Q: How does a binder grip a site made largely of loops, where acidic side chains that favor water lie among aromatic and aliphatic ones that favor burial? That is the problem posed by a nuclease from Chitinophaga.

The target sequence is: MQNHSLLEQLNNQIAGILFYSESEYPLTILEWGVLPAAGVQQKIAALHDVESQVVRSVDAVTFFDQICNPADPNDMPMVANAQRFHELYLFLKENLSDIQVSRVETGTSIPVYITGHQPDGTCIALATTSIES

The starting nanobody is: EVQLVESGGGLVQAGGSLRLSCAASGRTSRIAATGWFRQAPGKERTFVARIFKRRGRTYYADSVKGRFTISRDNAKNTVYLQMNSLKPEDTAIYYCAAIVFRFLFYFETYWGQGTQVTVSS

Co-folded model of the target and the binder:
């Protein structure tokens, strides 16, 4: 039985998985309260004190398809991590709406946000970092 | 492109030790992680160990935990595999593999030519 909080279930979904780029960062959960889906990029720009054009949208389906398709099926740690992301994406689609992926393109260290909305209009964000030199 | 050169393989008695080296050259700046796979005769290649370049996180296959240690010298673009308490079942060709980040979450793997490790009983 779940202790019936979406956030507790989401913590379980992200525990121990890593977002791979030139480095590897965990995912963390942020609660942004009531925030329209159209306002997500502006919220992110404000958090990082950047102009809105620095915050780039990424197609969520493409984002997850690429993470979930490791190049080498014999690389079991990468395959296991990809399976965890697949399960996370299914969880997000079942429980949240308006799934968006945003990148703050300020240099080598790129904040990445996966956001979605609960039925009551509150925005949940998963934050991580991509290292891209 | 990335070129990987392994060294350190050979014949060793059970219970012995070997140290493998993997030197990377070429366009090494986007290497995210370097590690080792092994392939025994007639079997699929399997993961052994990996170390991430920037933060040094390591991963080991369960079959080698506690016996093998992976380490790095980033100044030399070299990764090492210290193999202790070797067993006949560790006999395999060991391949160095570098995972290179391209873009948009796309990775490519570059492979060395392999080095034979033979553990006699």
């Amino acid at each position: 039985m779940q202790n019936h909080s979406l956030l507790e279930q989401l913590n379980n979904q992200i525990a121990g998985i890593l977002f791979y780029s030139e480095s590897e960062y965990p995912l963390t959960i942020l609660e942004w309260g009531v925030l329209p889906a159209a306002g997500v990029q502006q919220k992110i720009a404000a958090l990082h004190d950047v102009e809105s054009q620095v915050v780039r949208s990424v197609d969520a389906v493409t984002f997850f398809d690429q993470i979930c398709n490791p190049a080498d099926p014999n690389d079991m740690p990468m395959v296991a991590n990809a399976q965890r992301f697949h399960e996370l994406y299914l969880f997000l689609k079942e429980n949240l709406s308006d799934i968006q992926v945003s990148r703050v393109e300020t240099g080598t260290s790129i904040p990445v946000y996966i956001t979605g909305h609960q039925p009551d209009g509150t925005c949940i964000a998963l934050a991580t970092t991509s290292i891209e030199s | 492109e990335v070129q990987l050169v392994e060294s350190g393989g050979g014949l060793v008695q059970a219970g012995g030790s070997l140290r493998l080296s993997c030197a990377a050259s070429g366009r090494t700046s986007r290497i995210a992680a370097t590690g080792w796979f092994r392939q025994a005769p007639g079997k699929e290649r399997t993961f052994v160990a990996r170390i991430f370049k920037r933060r040094g996180r390591t991963y080991y296959a369960d079959s080698v935990k506690g016996r093998f240690t992976i380490s790095r010298d980033n100044a030399k673009n070299t990764v090492y595999l210290q193999m202790n308490s070797l067993k006949p079942e560790d006999t395999a060709i060991y391949y160095c593999a570098a995972i290179v980040f391209r873009f948009l979450f796309y990775f490519e793997t570059y492979w060395g030519q392999g080095t034979q490790v033979t553990v006699s009983s």

A: Charge and shape both need considering. All structures and changes in binding here come from computational prediction, with nothing measured at the bench. Residues are numbered sequentially along each chain, not by an antibody scheme. Each mutant is compared with the parent sequence, meaning the best design so far.

Q: What does Arg30Thr + Phe107Met do to the nanobody?

A: Predicted binding is weaker. In CDR1, Arg30 forms a salt bridge with target Glu22 and a hydrogen bond to the Ser133 backbone; short, neutral threonine makes neither. In CDR3, Met107 keeps target Ser21 but loses Tyr20. Either loss could be responsible.

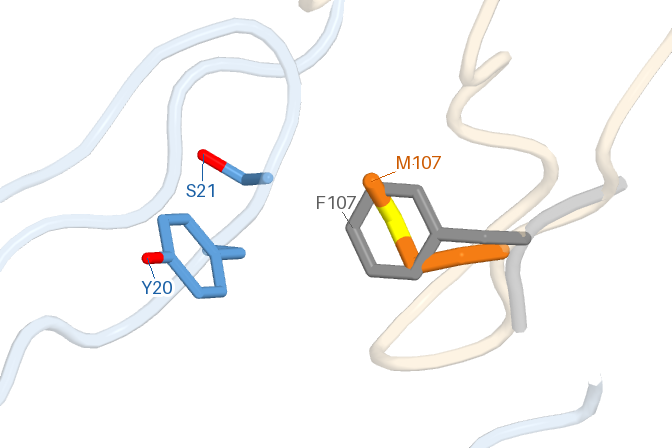
Phe107Met beside target Tyr20 and Ser21, with the old side chain gray, the new one orange and target residues blue. The close-ups each come from a single predicted structure, whose polar contacts are dashed; the description keeps to bonds found in a majority of the models.

Q: How about Lys53Arg + Phe105Gly?

A: The modelled interaction gets stronger, and this becomes the parent sequence. Neither side chain at CDR2 position 53 holds a contact. Glycine gives up Phe105's packing on target Phe19, Phe63 and Ile67, but its CDR3 neighbor Leu104 picks up both phenylalanines, while binder Tyr59 gains target Leu18. A more flexible loop may settle better.

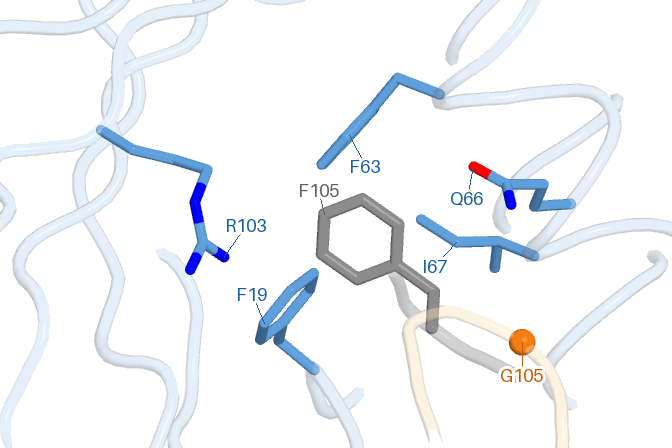
Phe105Gly near target Phe19, Phe63 and Ile67.

Q: And Arg55Lys + Phe101Tyr?

A: Predicted binding is essentially unchanged, so the parent sequence stays. In CDR2, Lys55 preserves arginine's hydrogen bond to the target's Glu24 backbone and its packing on Glu24 and Tyr25. In CDR3, Tyr101 keeps the ring contacts and adds a hydrogen bond to target Glu132, perhaps offset by lost packing at binder Tyr59 and Leu104.

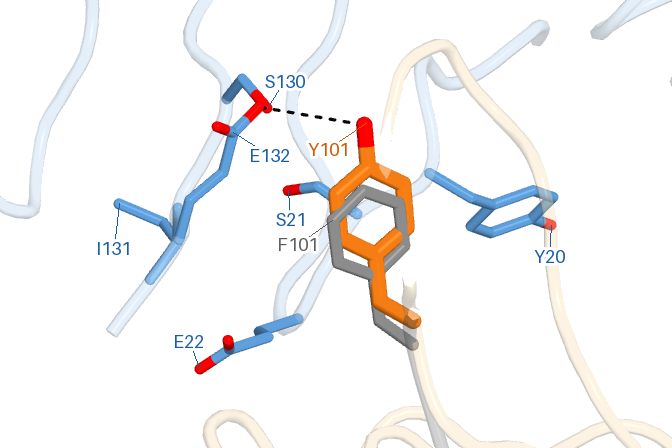
Phe101Tyr with target Ser21, Glu22 and Glu132.

Q: What happens with Arg54Ile + Gly105Leu?

A: The pair is expected to reduce affinity. Isoleucine at CDR2 position 54 still touches target Glu22 but cannot form arginine's salt bridge. Leu105 reaches target Phe19, Phe63 and Gln66 as binder Leu104 loses them, which suggests the neighbors compete for one patch.

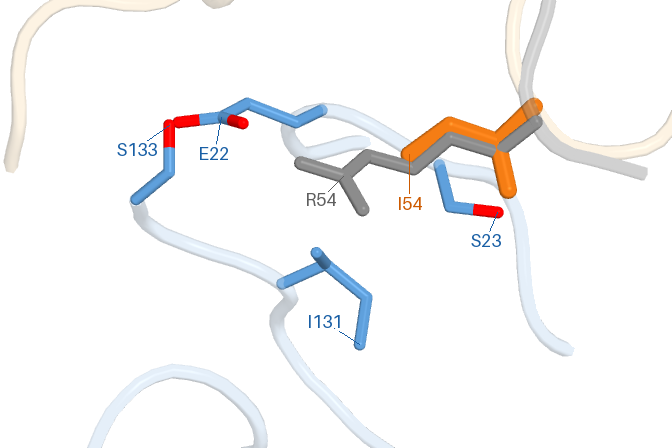
Arg54Ile beside target Glu22, Ser23 and Ile131.

Q: What about Leu104Tyr + Gly105Ala?

A: The modelled interaction gets weaker. Leu104 rests against target Phe19, Phe63, Gln66 and Ile67, whereas tyrosine lies against target Val58 and Arg103. Ala105 contacts only target Ile67, probably too little to cover the vacated, mostly hydrophobic surface.

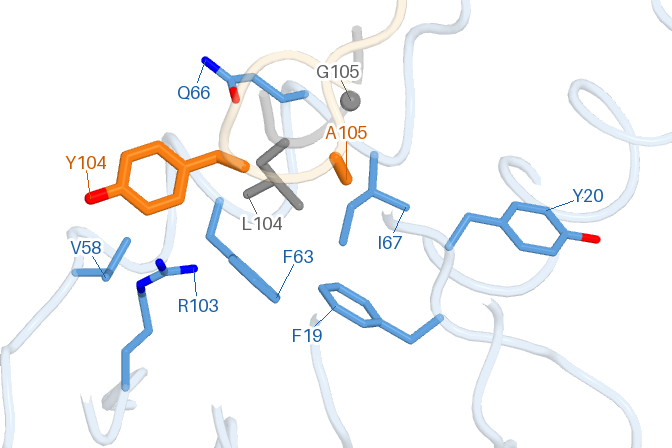
Leu104Tyr + Gly105Ala among target Phe19, Val58, Phe63, Ile67 and Arg103.

Q: How does Phe52Leu + Phe107Ala fare?

A: Predicted binding is much weaker. Both rings, one from CDR2 and one from CDR3, lie against target Tyr20, and neither replacement does. Ala107 also loses target Ser21 and Met78. Binder Phe101 gains contact with that tyrosine, but apparently cannot stand in for two broad aromatic surfaces.

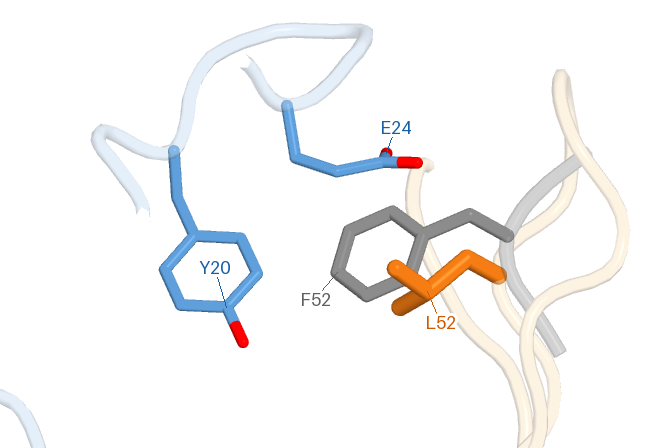
Phe52Leu with target Tyr20 and Glu24.

Q: And Ala32Gly + Leu104Phe?

A: This mutant is expected to reduce affinity sharply. Glycine removes the CDR1 methyl group that touches target Glu22, and may loosen the loop. Phe104 keeps target Phe63 and gains Arg103, but leaves Phe19, Gln66 and Ile67. A salt bridge from binder Arg45 to target Asp72 also disappears.

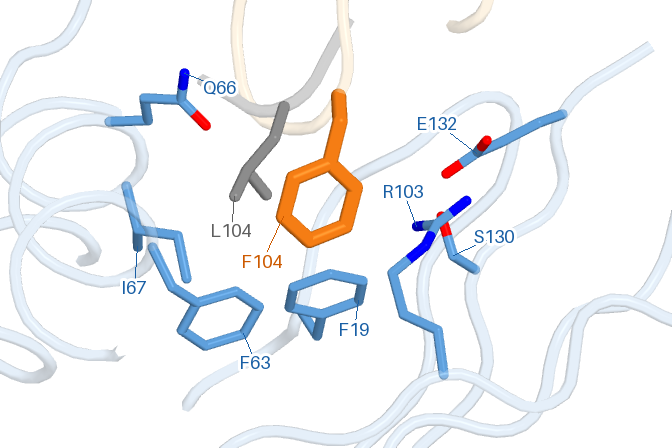
Leu104Phe near target Phe19, Phe63 and Arg103.

Q: What comes of Leu104Ile + Phe107Gly?

A: Predicted binding is weaker. Isoleucine retains most of leucine's contacts, while Gly107 loses target Tyr20, Ser21 and Met78, and binder Phe101 slips off target Glu22 and Glu132. The missing ring is the likelier cause, though no mutant isolates it.

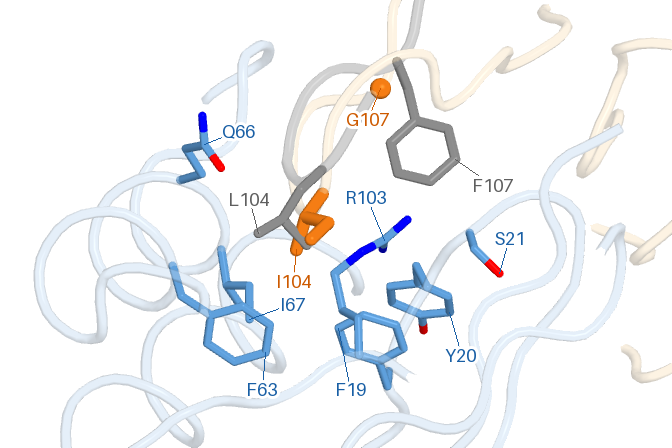
Leu104Ile + Phe107Gly with target Phe19, Tyr20, Ser21 and Phe63.

Q: What about Ala32Leu + Phe103Gly?

A: Together they are expected to enhance affinity, and both are carried forward. Leu32 trades alanine's contact with target Glu22 for Tyr20 and Ser23, plausibly a better setting for a nonpolar side chain. In CDR3, Phe103 only grazes target Gln66, so glycine sacrifices little. Binder Ile99 also gains target Met78, although Arg57, Tyr59 and Leu104 lose some packing.

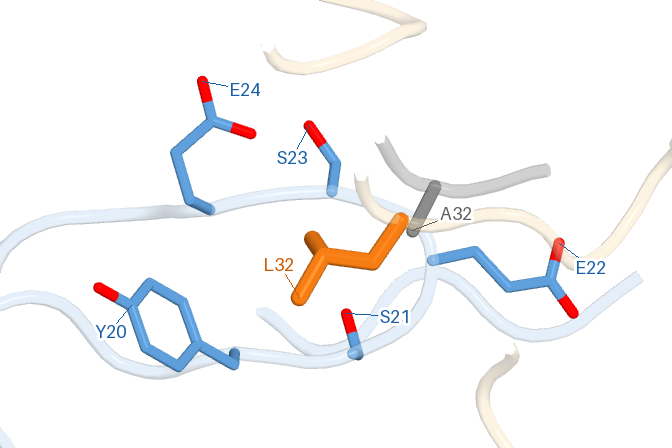
Ala32Leu beside target Tyr20, Glu22 and Ser23.

Q: How does Arg30Lys + Arg57Asp compare?

A: The modelled interaction gets weaker. Lys30 preserves the salt bridge to target Glu22. In CDR2, Asp57 loses arginine's packing on target Leu18 and puts a negative charge near Glu24, so repulsion is a reasonable explanation.

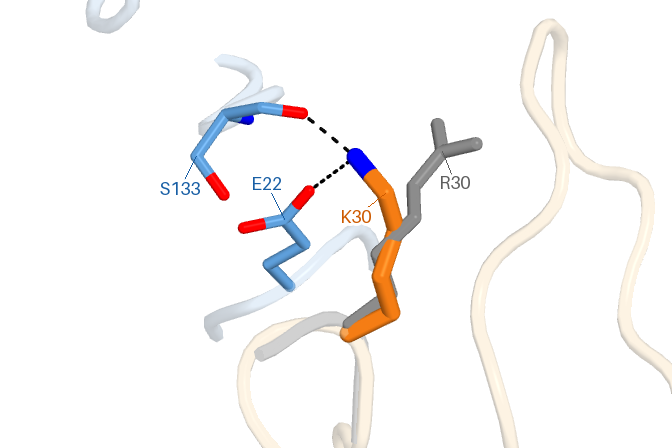
Arg30Lys with target Glu22 and Ser133.

Q: And Tyr59Asp + Tyr106Arg?

A: Predicted binding is stronger, making this the parent sequence. The contacts do not explain why: CDR2 position 59 loses most of its contact with target Pro77, and CDR3 position 106 merely brushes target Gln66 before and after.

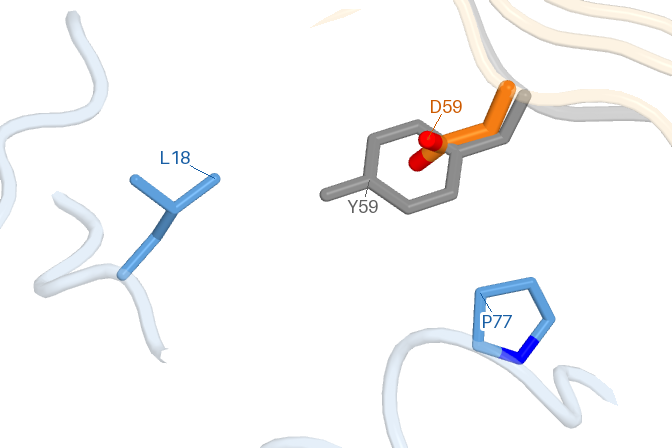
Tyr59Asp near target Leu18 and Pro77.

Q: What does Arg30Tyr + Phe101Ile do?

A: The modelled interaction gets far weaker. Tyr30 has no charge to pair with target Glu22. Ile101 keeps target Ser21 but lacks the ring's contacts with Glu22 and Glu132. Both mutations thus withdraw from the same glutamate, which may explain the size of the drop despite renewed packing by binder Leu104.

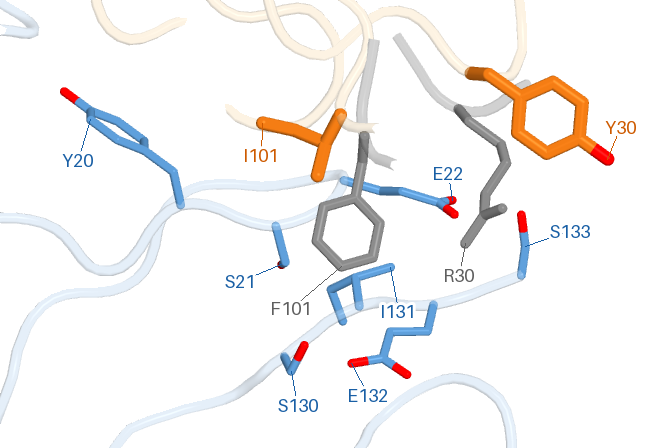
Arg30Tyr + Phe101Ile around target Ser21, Glu22, Glu132 and Ser133.

Q: How about Leu32Arg + Ile99Val?

A: Predicted binding is much weaker. Arg32 forms salt bridges with target Glu24 and Asp75, but the nanobody sits differently. Its Arg50 loses a bridge to that aspartate, and framework Phe37 and Phe47 leave target Asp75 and Pro77. In CDR3, the shorter Val99 loses target Met78. The new charge pairs seem to come at the expense of the existing fit.

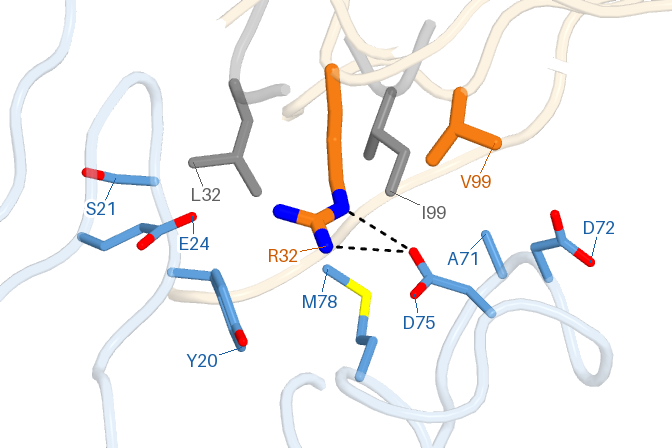
Leu32Arg + Ile99Val among target Tyr20, Glu24, Asp75 and Met78.

Q: What happens with Arg50Ser + Arg55Gln?

A: They are expected to reduce affinity greatly. Serine at CDR2 position 50 loses the salt bridge to target Asp75, and the same framework contacts vanish again. Gln55 loses target Tyr25 but keeps the Glu24 backbone hydrogen bond and adds one to Ser23. That points tentatively to position 50.

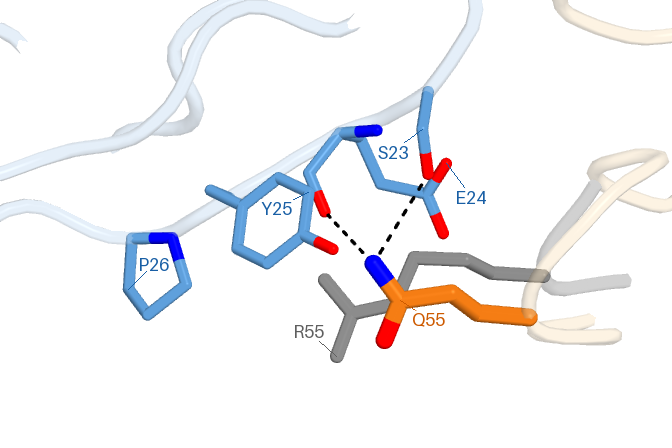
Arg55Gln beside target Ser23, Glu24 and Tyr25.

Q: And Ala33Ser + Leu104Gly?

A: The modelled interaction stays about the same, and neither mutation is kept. CDR1 position 33 has no lasting contact either way. In this parent sequence Leu104 only skims target Gln66, as does glycine, so there is probably little to lose.

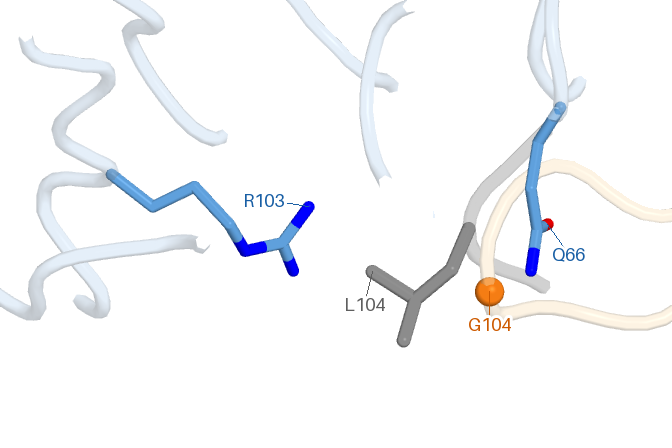
Leu104Gly near target Gln66 and Arg103.

Q: What about Arg54Leu + Gly105Val?

A: Predicted binding is about level, so the parent sequence stands. Leu54 keeps target Ser23 but loses the Glu22 salt bridge and Ile131 contact. Val105 gains packing on target Phe19, Phe63, Gln66 and Ile67, and the two effects may cancel.

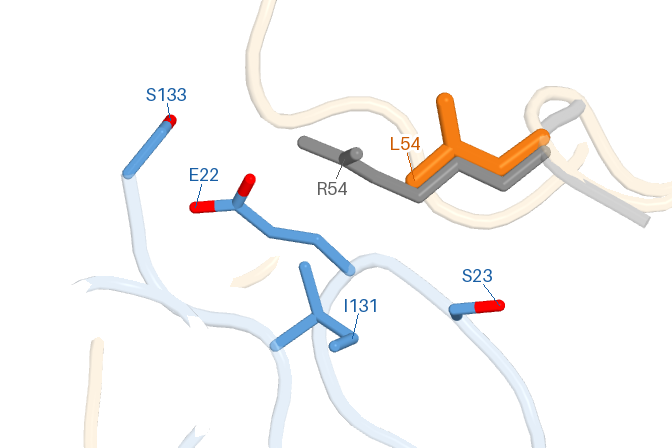
Arg54Leu with target Glu22, Ser23 and Ile131.

Q: Which design comes out best overall?

A: The one carrying Ala32Leu + Lys53Arg + Tyr59Asp + Phe103Gly + Phe105Gly + Tyr106Arg. Its predicted binding is much stronger than the starting nanobody's, and its interface is modelled with confidence.

Its sequence is: EVQLVESGGGLVQAGGSLRLSCAASGRTSRILATGWFRQAPGKERTFVARIFRRRGRTDYADSVKGRFTISRDNAKNTVYLQMNSLKPEDTAIYYCAAIVFRGLGRFETYWGQGTQVTVSS

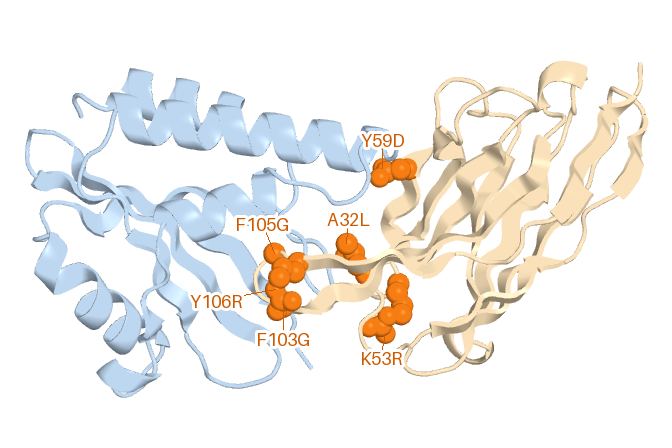
The final complex, with the target pale blue, the binder pale orange and side chains that differ from the start as orange spheres.

Q: So what does this target want from a binder?

A: The predictions favor positive side chains placed to meet its acidic loops: binder Arg30 and Arg54 at target Glu22, and binder Arg50 at target Asp75, alongside framework Phe37 and Phe47. Position 55 supplies a hydrogen bond to the target's Glu24 backbone, for which lysine appears adequate too.

They also favor nonpolar packing around target Tyr20 from binder Leu32, Phe52 and Phe107, an aromatic ring at binder position 101, and binder Ile99 against target Met78. Glycine suits binder positions 103 and 105, though the best choice at 104 and 105 seems to depend on the rest of the design.

They argue against shrinking the rings at binder positions 52, 101 and 107, removing the charge at 30 or 50, or placing an acid at 57, an aromatic at 104 or arginine at 32. Because the mutations come in pairs, each single-position preference remains an inference.